# Side-chain replacements in a nanobody against MinC

The target is the probable septum site-determining protein MinC from Pseudomonadota: MSTGAPTSQKTALEFKSTSLTVPVLLLASNDISLIDQQLKEKVVQAPEFFKNSPLLIDLQKLNAQNLPIDFTEIVAIVRQHGFMPIGLRGGNEQQNGDALAMNLPQHSLHGSNVPLVNKAPAKTLPTPAPEEQKQTSQSIENKLVTQPIRSGQRVYAKGDLIVTATVSAGAEIMAEGNIHIYGSLRGRALAGVLGNVNSRIFCSDLQAELISIAGIYQLSDDLSKYPAHKPVQISLDNQTLIIKDI

The starting binder is a nanobody (VHH): EVQLVESGGGVVQPGGSLRLSCAASGFILSKNQMYWYRQAAGIERELIASIIPLDITLYVDSVKGRFTISRDNSENTMYLQMNSLRAEDTGLYYCAKLTLIPGPPGLPGVPAFYWGQGTLVTVSS

Computed backbone of the complex, before any changes:
Amino acid sequence: MSTGAPTSQKTALEFKSTSLTVPVLLLASNDISLIDQQLKEKVVQAPEFFKNSPLLIDLQKLNAQNLPIDFTEIVAIVRQHGFMPIGLRGGNEQQNGDALAMNLPQHSLHGSNVPLVNKAPAKTLPTPAPEEQKQTSQSIENKLVTQPIRSGQRVYAKGDLIVTATVSAGAEIMAEGNIHIYGSLRGRALAGVLGNVNSRIFCSDLQAELISIAGIYQLSDDLSKYPAHKPVQISLDNQTLIIKDI
Amino acid sequence: EVQLVESGGGVVQPGGSLRLSCAASGFILSKNQMYWYRQAAGIERELIASIIPLDITLYVDSVKGRFTISRDNSENTMYLQMNSLRAEDTGLYYCAKLTLIPGPPGLPGVPAFYWGQGTLVTVSS
Repeated sequence: MSTGAPTSQKTALEFKSTSLTVPVLLLASNDISLIDQQLKEKVVQAPEFFKNSPLLIDLQKLNAQNLPIDFTEIVAIVRQHGFMPIGLRGGNEQQNGDALAMNLPQHSLHGSNVPLVNKAPAKTLPTPAPEEQKQTSQSIENKLVTQPIRSGQRVYAKGDLIVTATVSAGAEIMAEGNIHIYGSLRGRALAGVLGNVNSRIFCSDLQAELISIAGIYQLSDDLSKYPAHKPVQISLDNQTLIIKDI
Repeated sequence: EVQLVESGGGVVQPGGSLRLSCAASGFILSKNQMYWYRQAAGIERELIASIIPLDITLYVDSVKGRFTISRDNSENTMYLQMNSLRAEDTGLYYCAKLTLIPGPPGLPGVPAFYWGQGTLVTVSS
């Protein structure tokens, strides 16, 4: 039985998820004076944009290089320039502790690490051998395909994908890592499909419908200027696919 | 400004169906790799499906054959049709956009996701 909406009782609060786009201060130097100077310069260029602006402080580049920096001092400098720091990402253990002591939360560095798999169903009969994947069930699994990949076929690799045959128009090959095509690529090739920007595509003969690395793509119209039968490597430079001779 | 707004969540019985929507603004949805994720209580977000330019689709095994990702270019909206729903499909469903944040010349950009706020799906018997 439902007598309709609650009578005079209204929900006082509700928790919703939202996302906010905030500026990220990515520190590339541990020189406090230089940081202070460059923050001043940026604020002068766009004072209304930065005034009372929330700011996420990102220390991952410094910590990857083992460059020490005092998080408390950075927060002080950032506040002096009118920003409102909302947390830290990429901090080391001490920096995360300092942030907690200042009531500033830690933020995650990256998106999900959830596996992305949509493979065609296995059509094979049960194998007789006691085949186990116990030692490599969590390992990155590279895939080698020696047969032509034809229109309508899809191939997915959790690691690198190596193809020693033609990838026909209408075929789709995807990898979380690199793709190597020792043959003609006439179909679609997508490397780094979960965001691995360091993935590359190597191709003996680029005639593709689409190439993509980490979601950045080019279509056949953009690729038609490139000579066929010329081995190439494809990589990312920032947000741009770069095609170079091998 | 990139924004993603999910809708279409609700309460449904096992075996039922729901269609989720993700309205996008600030970018052209059909030119970007887009994702559906879900998060059950106490678990990290998990990928459900992805749609890539030229309508290339990916699904995780647990939803393959039951869920269909699609998009409508005229509405700049992505959809997730969920059929044959099960109790384990209960969770908060997010759409996401992969982007690359610019970095130094000669290096690739840093990958990042823009997330929507999520829409709650409850499958209860």

The site combines target strands, which carry M174, L190, L210 and Y217, with target loops around V193, A214 and N238. The binder's CDR2 loop lies across the strands, CDR1 hydrogen-bonds to the backbone of target V193, and CDR3 reaches target V197 and D237 through Q239. Residues are numbered sequentially along each chain, not by an antibody scheme. Every structure and binding effect here is computed, not measured.

## 1. P53F

Binder P53, in CDR2, rests against target Y217. With P53F in place, the binder is predicted to bind worse. No reliable pose emerges, so the cause is uncertain, but phenylalanine may be too large, or the loop may depend on proline's rigidity. The starting design remains the current lead.

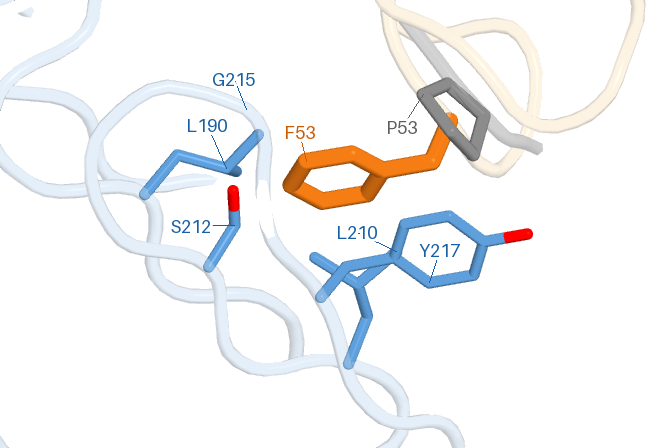
P53F on the earlier pose, with the old side chain gray, the new one orange, and target residues including L210 and Y217 blue. Only one of the repeated predictions is pictured each time, with dashes for its possible hydrogen bonds; some don't hold up in repeat predictions, and the text doesn't count them.

## 2. Y59K

Binder Y59, also in CDR2, has no lasting contact with MinC. Introducing Y59K leaves predicted affinity about the same, and the current lead stays. The pose shifts, but lysine finds no steady partner either, which probably explains why the added charge matters little.

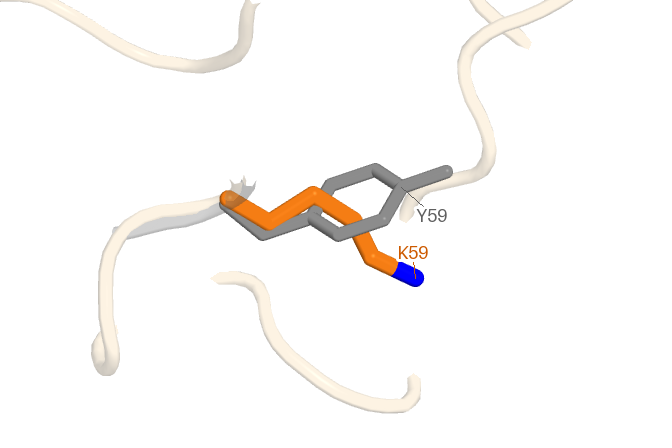
Y59K, with no target residue near enough to draw.

## 3. A112Y

Binder A112, in CDR3, has no regular partner on the target. Following A112Y, MinC is expected to be bound better, and this variant becomes the current lead.

The tyrosine makes no steady contact itself. However, the pose shifts: binder Y35 meets target L194, binder P102 meets target Q239, and binder T57 exchanges its backbone hydrogen bond to target R154 for one through its side chain. The benefit therefore seems indirect.

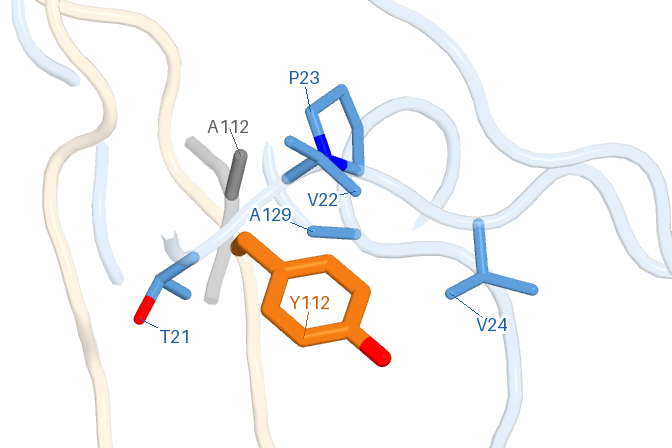
A112Y near target T21, V22, P23, V24 and A129.

## 4. G106N

Binder G106, in CDR3, hydrogen-bonds through its backbone to target D237. Computed for G106N: weaker binding, so glycine stays. Asparagine keeps that bond in a shifted pose, and the contacts do not explain the loss. The loop may need a backbone conformation that glycine adopts more easily.

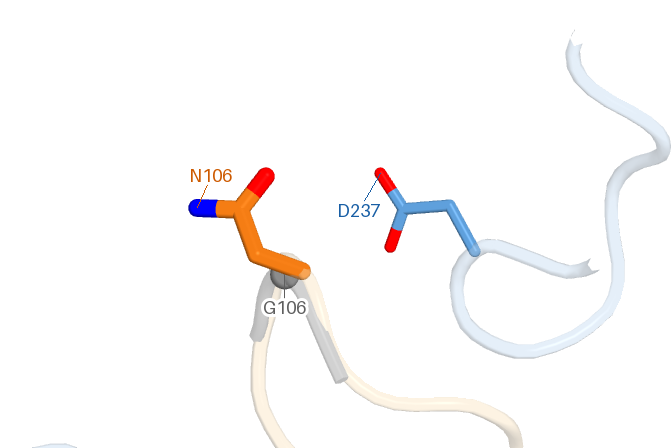
G106N beside target D237.

## 5. I56K

Binder I56, in CDR2, nestles among target E172, M174, R188, L190 and L210. With I56K in place, predicted binding is far worse, and isoleucine is retained. The variant has no dependable pose. Although target E172 offers an opposite charge, lysine probably fares badly beside R188 and the surrounding hydrophobic side chains.

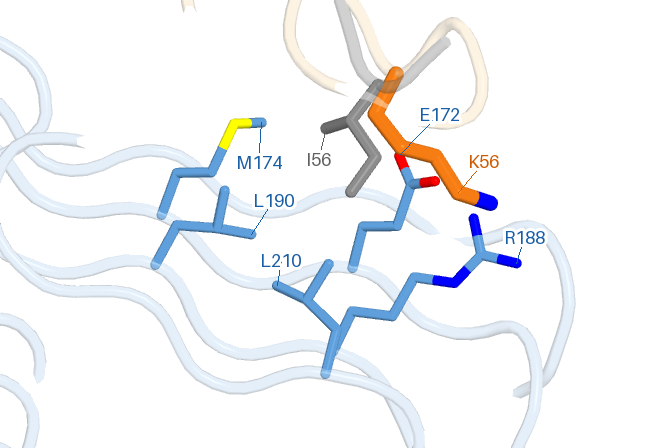
I56K on the earlier pose, among target E172, M174, R188, L190 and L210.

## 6. Y112D

Binder Y112 has no persistent target contact in the current lead. Introducing Y112D lowers predicted affinity, so tyrosine stays.

Aspartate forms a salt bridge with target K42, and the shifted pose adds other contacts, including binder P102 against target T21. Meanwhile, binder Y35 and L98 lose their packing against target L194 and G195, respectively. The new charge pair apparently cannot repay those losses.

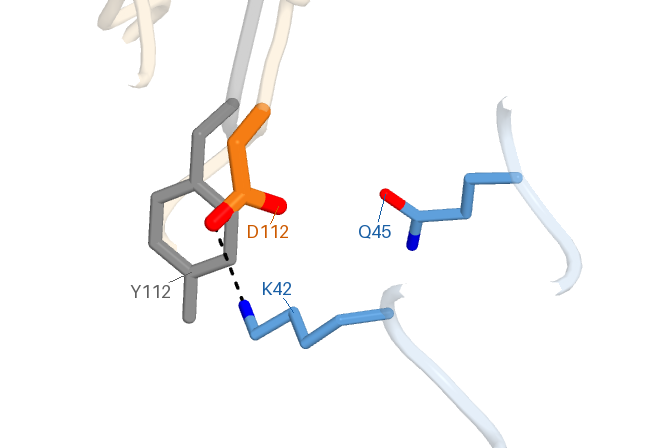
Y112D with target K42 and Q45.

## 7. Q33F

Binder Q33, in CDR1, hydrogen-bonds to the backbone of target V193. Following Q33F, the target should be bound better according to the prediction, and the replacement joins A112Y in the current lead.

Phenylalanine gives up the hydrogen bond and lies against target L190 and G215. As the pose adjusts, binder K31 gains a backbone hydrogen bond to target Y217, and binder L54 and L100 reach target R188 and A214, respectively, while binder I56 leaves target L210. An aromatic ring likely suits this largely nonpolar patch better than an amide does.

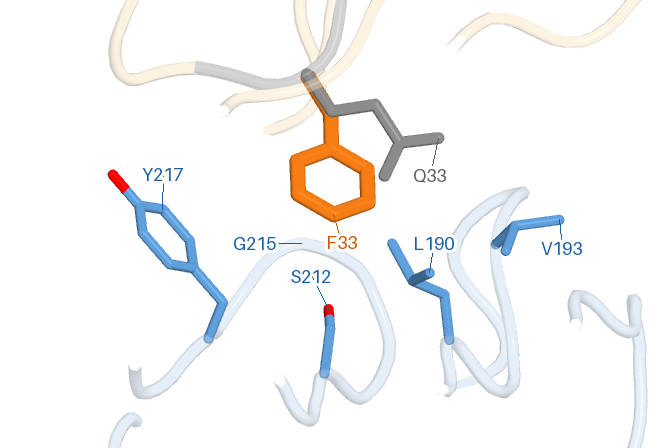
Q33F among target L190, V193, S212, G215 and Y217.

## 8. L98I

Binder L98, in CDR3, sits against target G195 and A214. Computed for L98I: weaker binding, leaving the current lead unchanged. Isoleucine only grazes these residues and their neighbors, and binder L100 loses contact with target A214. Isoleucine has leucine's volume but branches nearer the backbone, which may fit this surface less closely.

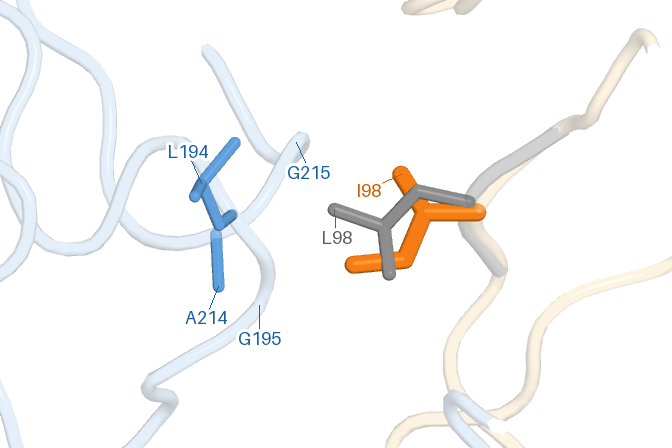
L98I near target L194, G195, A214 and G215.

## 9. L98V

The same binder leucine, still against target G195 and A214, now becomes valine. With L98V in place, the binder is expected to bind far worse, so leucine stays. No trustworthy pose is available. Valine branches like isoleucine but is smaller, so it plausibly leaves a gap.

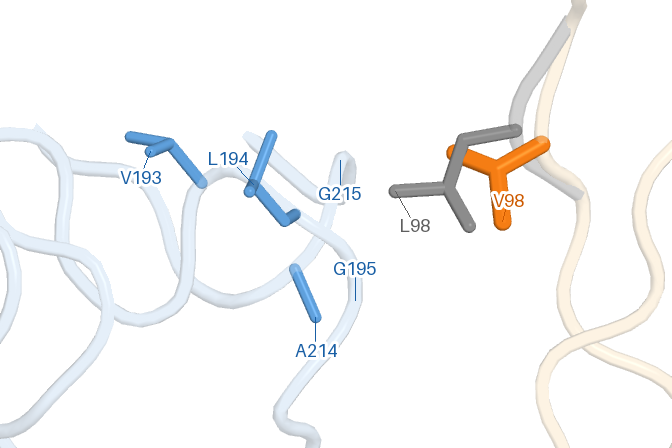
L98V on the earlier pose, near target residues including G195 and A214.

## 10. G109L

Binder G109, in CDR3, shares a backbone-to-backbone hydrogen bond with target N238. Introducing G109L decreases modelled affinity, and the replacement is dropped. The binder takes a different pose, with leucine touching target N238 and Q239 and the backbone bond gone. A bulky side chain probably disrupts the close approach that glycine allows.

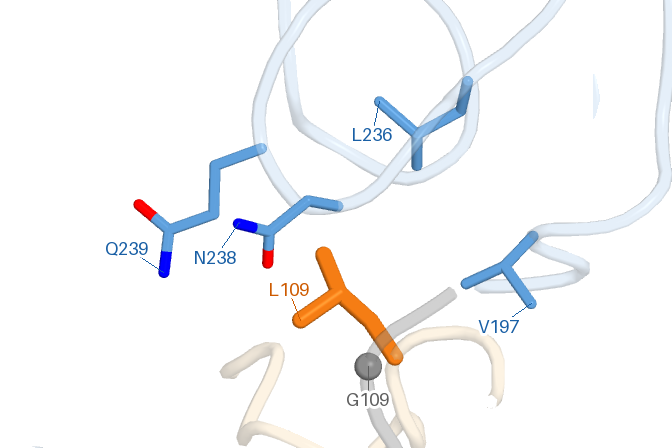
G109L with target V197, L236, N238 and Q239.

## 11. P111M

Binder P111, in CDR3, lies against target G195 and V197. Following P111M, MinC is predicted to be bound far worse than by the current lead, which stands. No convincing pose results. Proline may both supply compact packing and brace the loop, a combination that flexible methionine cannot offer.

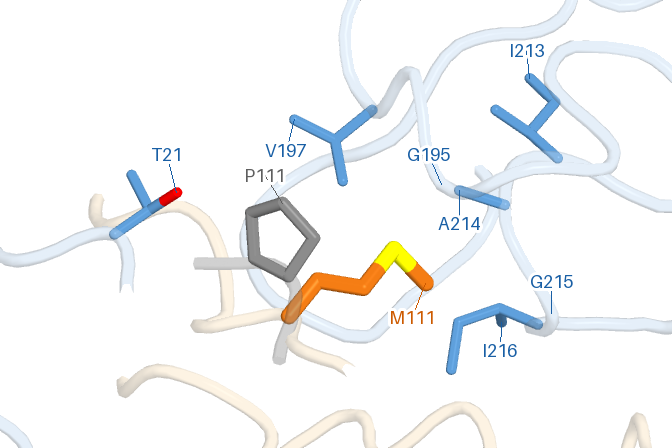
P111M on the earlier pose, near target residues including G195, V197 and I216.

## 12. I52F

Binder I52, in CDR2, touches target L190. Computed for I52F: tighter binding, so the current lead now carries Q33F+I52F+A112Y. In a shifted pose, phenylalanine keeps target L190 and also reaches M174 and V193. The broader side chain likely covers hydrophobic surface that isoleucine leaves unused.

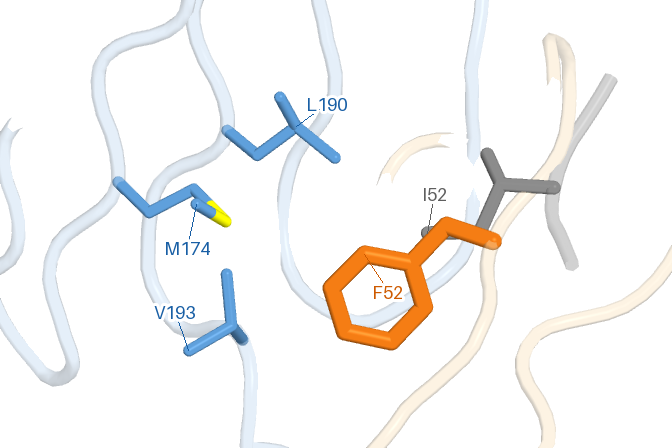
I52F against target M174, L190 and V193.

## 13. P102S

Binder P102, in CDR3, leans on target Q239. With P102S in place, the binder is predicted to bind about as well, and the current lead keeps proline. Serine hydrogen-bonds to the same glutamine as the pose shifts, suggesting a roughly even trade of packing for a polar contact.

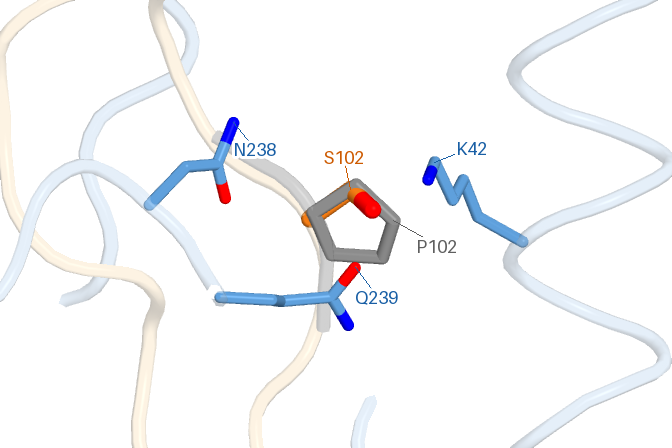
P102S with target K42, N238 and Q239.

## 14. P53L

Binder P53 still rests against target Y217. Introducing P53L sharply decreases predicted affinity, so proline stays.

Leucine touches both Y217 and L210 on the target, but the pose shifts. Binder K31 loses its backbone hydrogen bond to target Y217, and binder L54 parts from target L219. Together with P53F, this suggests that compact, rigid proline holds nearby binder residues in position.

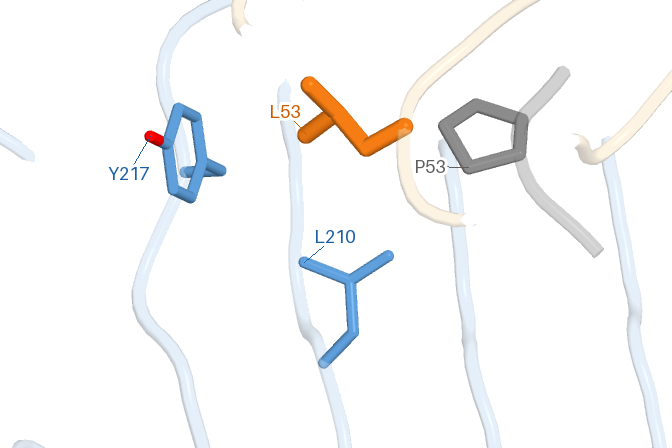
P53L beside target L210 and Y217.

## 15. L98I

Binder L98 contacts target G195 and A214 as before, but the current lead now includes F52. Following L98I, the target is expected to be bound about equally well, and leucine is kept.

Isoleucine again only brushes the surface. Binder L100 and P102 lose target A214 and Q239, respectively, while binder F33 gains target Y217. That gain may offset the cost seen in variant 8, a reminder that a replacement's effect can depend on the rest of the binder.

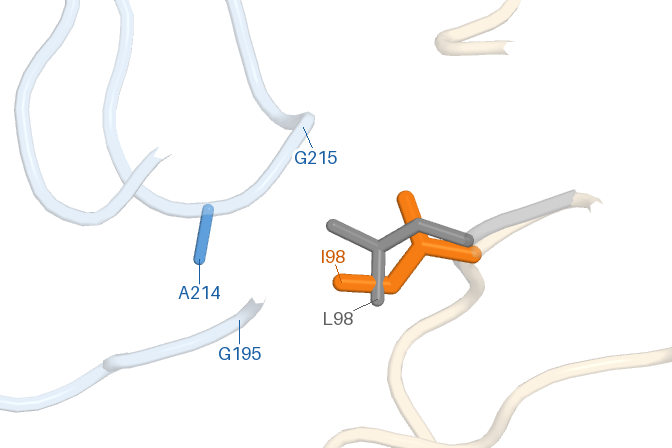
L98I near target G195, A214 and G215.

## 16. L100F

Binder L100, in CDR3, fits against target V197, A214 and I216, and its backbone hydrogen-bonds to target Q239. Computed for L100F: weaker binding, so the replacement is not kept. Phenylalanine touches target V197, I216 and Q239 but loses both A214 and the hydrogen bond. The larger ring may push the loop out of alignment.

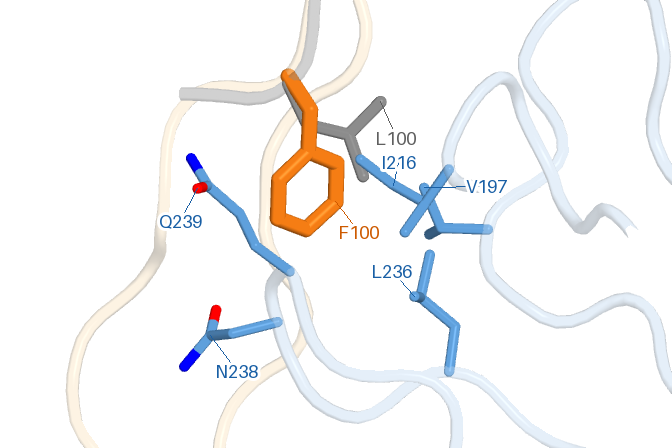
L100F among target V197, I216, L236, N238 and Q239.

## The resulting design and what MinC favors

The best design carries Q33F+I52F+A112Y and is predicted to bind far better than the start: EVQLVESGGGVVQPGGSLRLSCAASGFILSKNFMYWYRQAAGIERELIASIFPLDITLYVDSVKGRFTISRDNSENTMYLQMNSLRAEDTGLYYCAKLTLIPGPPGLPGVPYFYWGQGTLVTVSS

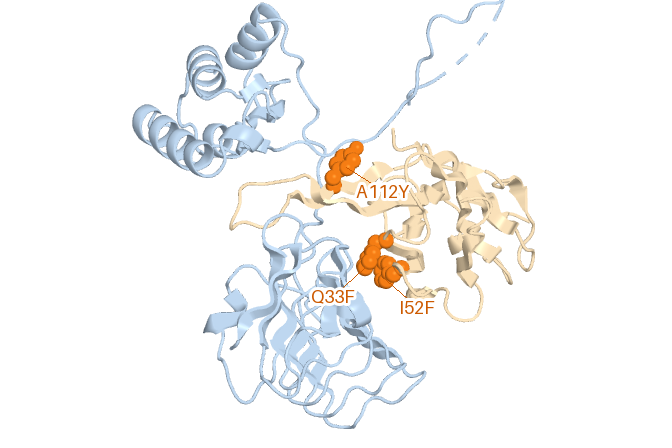
The whole complex, with MinC pale blue, the binder pale orange, and the side chains of Q33F+I52F+A112Y as orange spheres.

The predictions favor hydrophobic coverage of the target patch around M174, L190 and V193, supplied by phenylalanine at binder positions 33 and 52 and isoleucine at 56. Leucines at binder positions 98 and 100 suit the surface around target A214, although isoleucine at 98 is tolerated in one background. Tyrosine is preferred at binder position 112, apparently through its effect on the pose.

They also favor keeping binder P53, P111, G106 and G109, which probably shape the loops, and preserving CDR3's backbone hydrogen bonds to target D237 through Q239. Binder positions 59 and 102 tolerate the polar replacements tried. On the binder, the predictions argue against lysine at 56, aspartate at 112, valine at 98, and extra bulk at 53, 100 or 109, where a new contact can come at the expense of existing ones.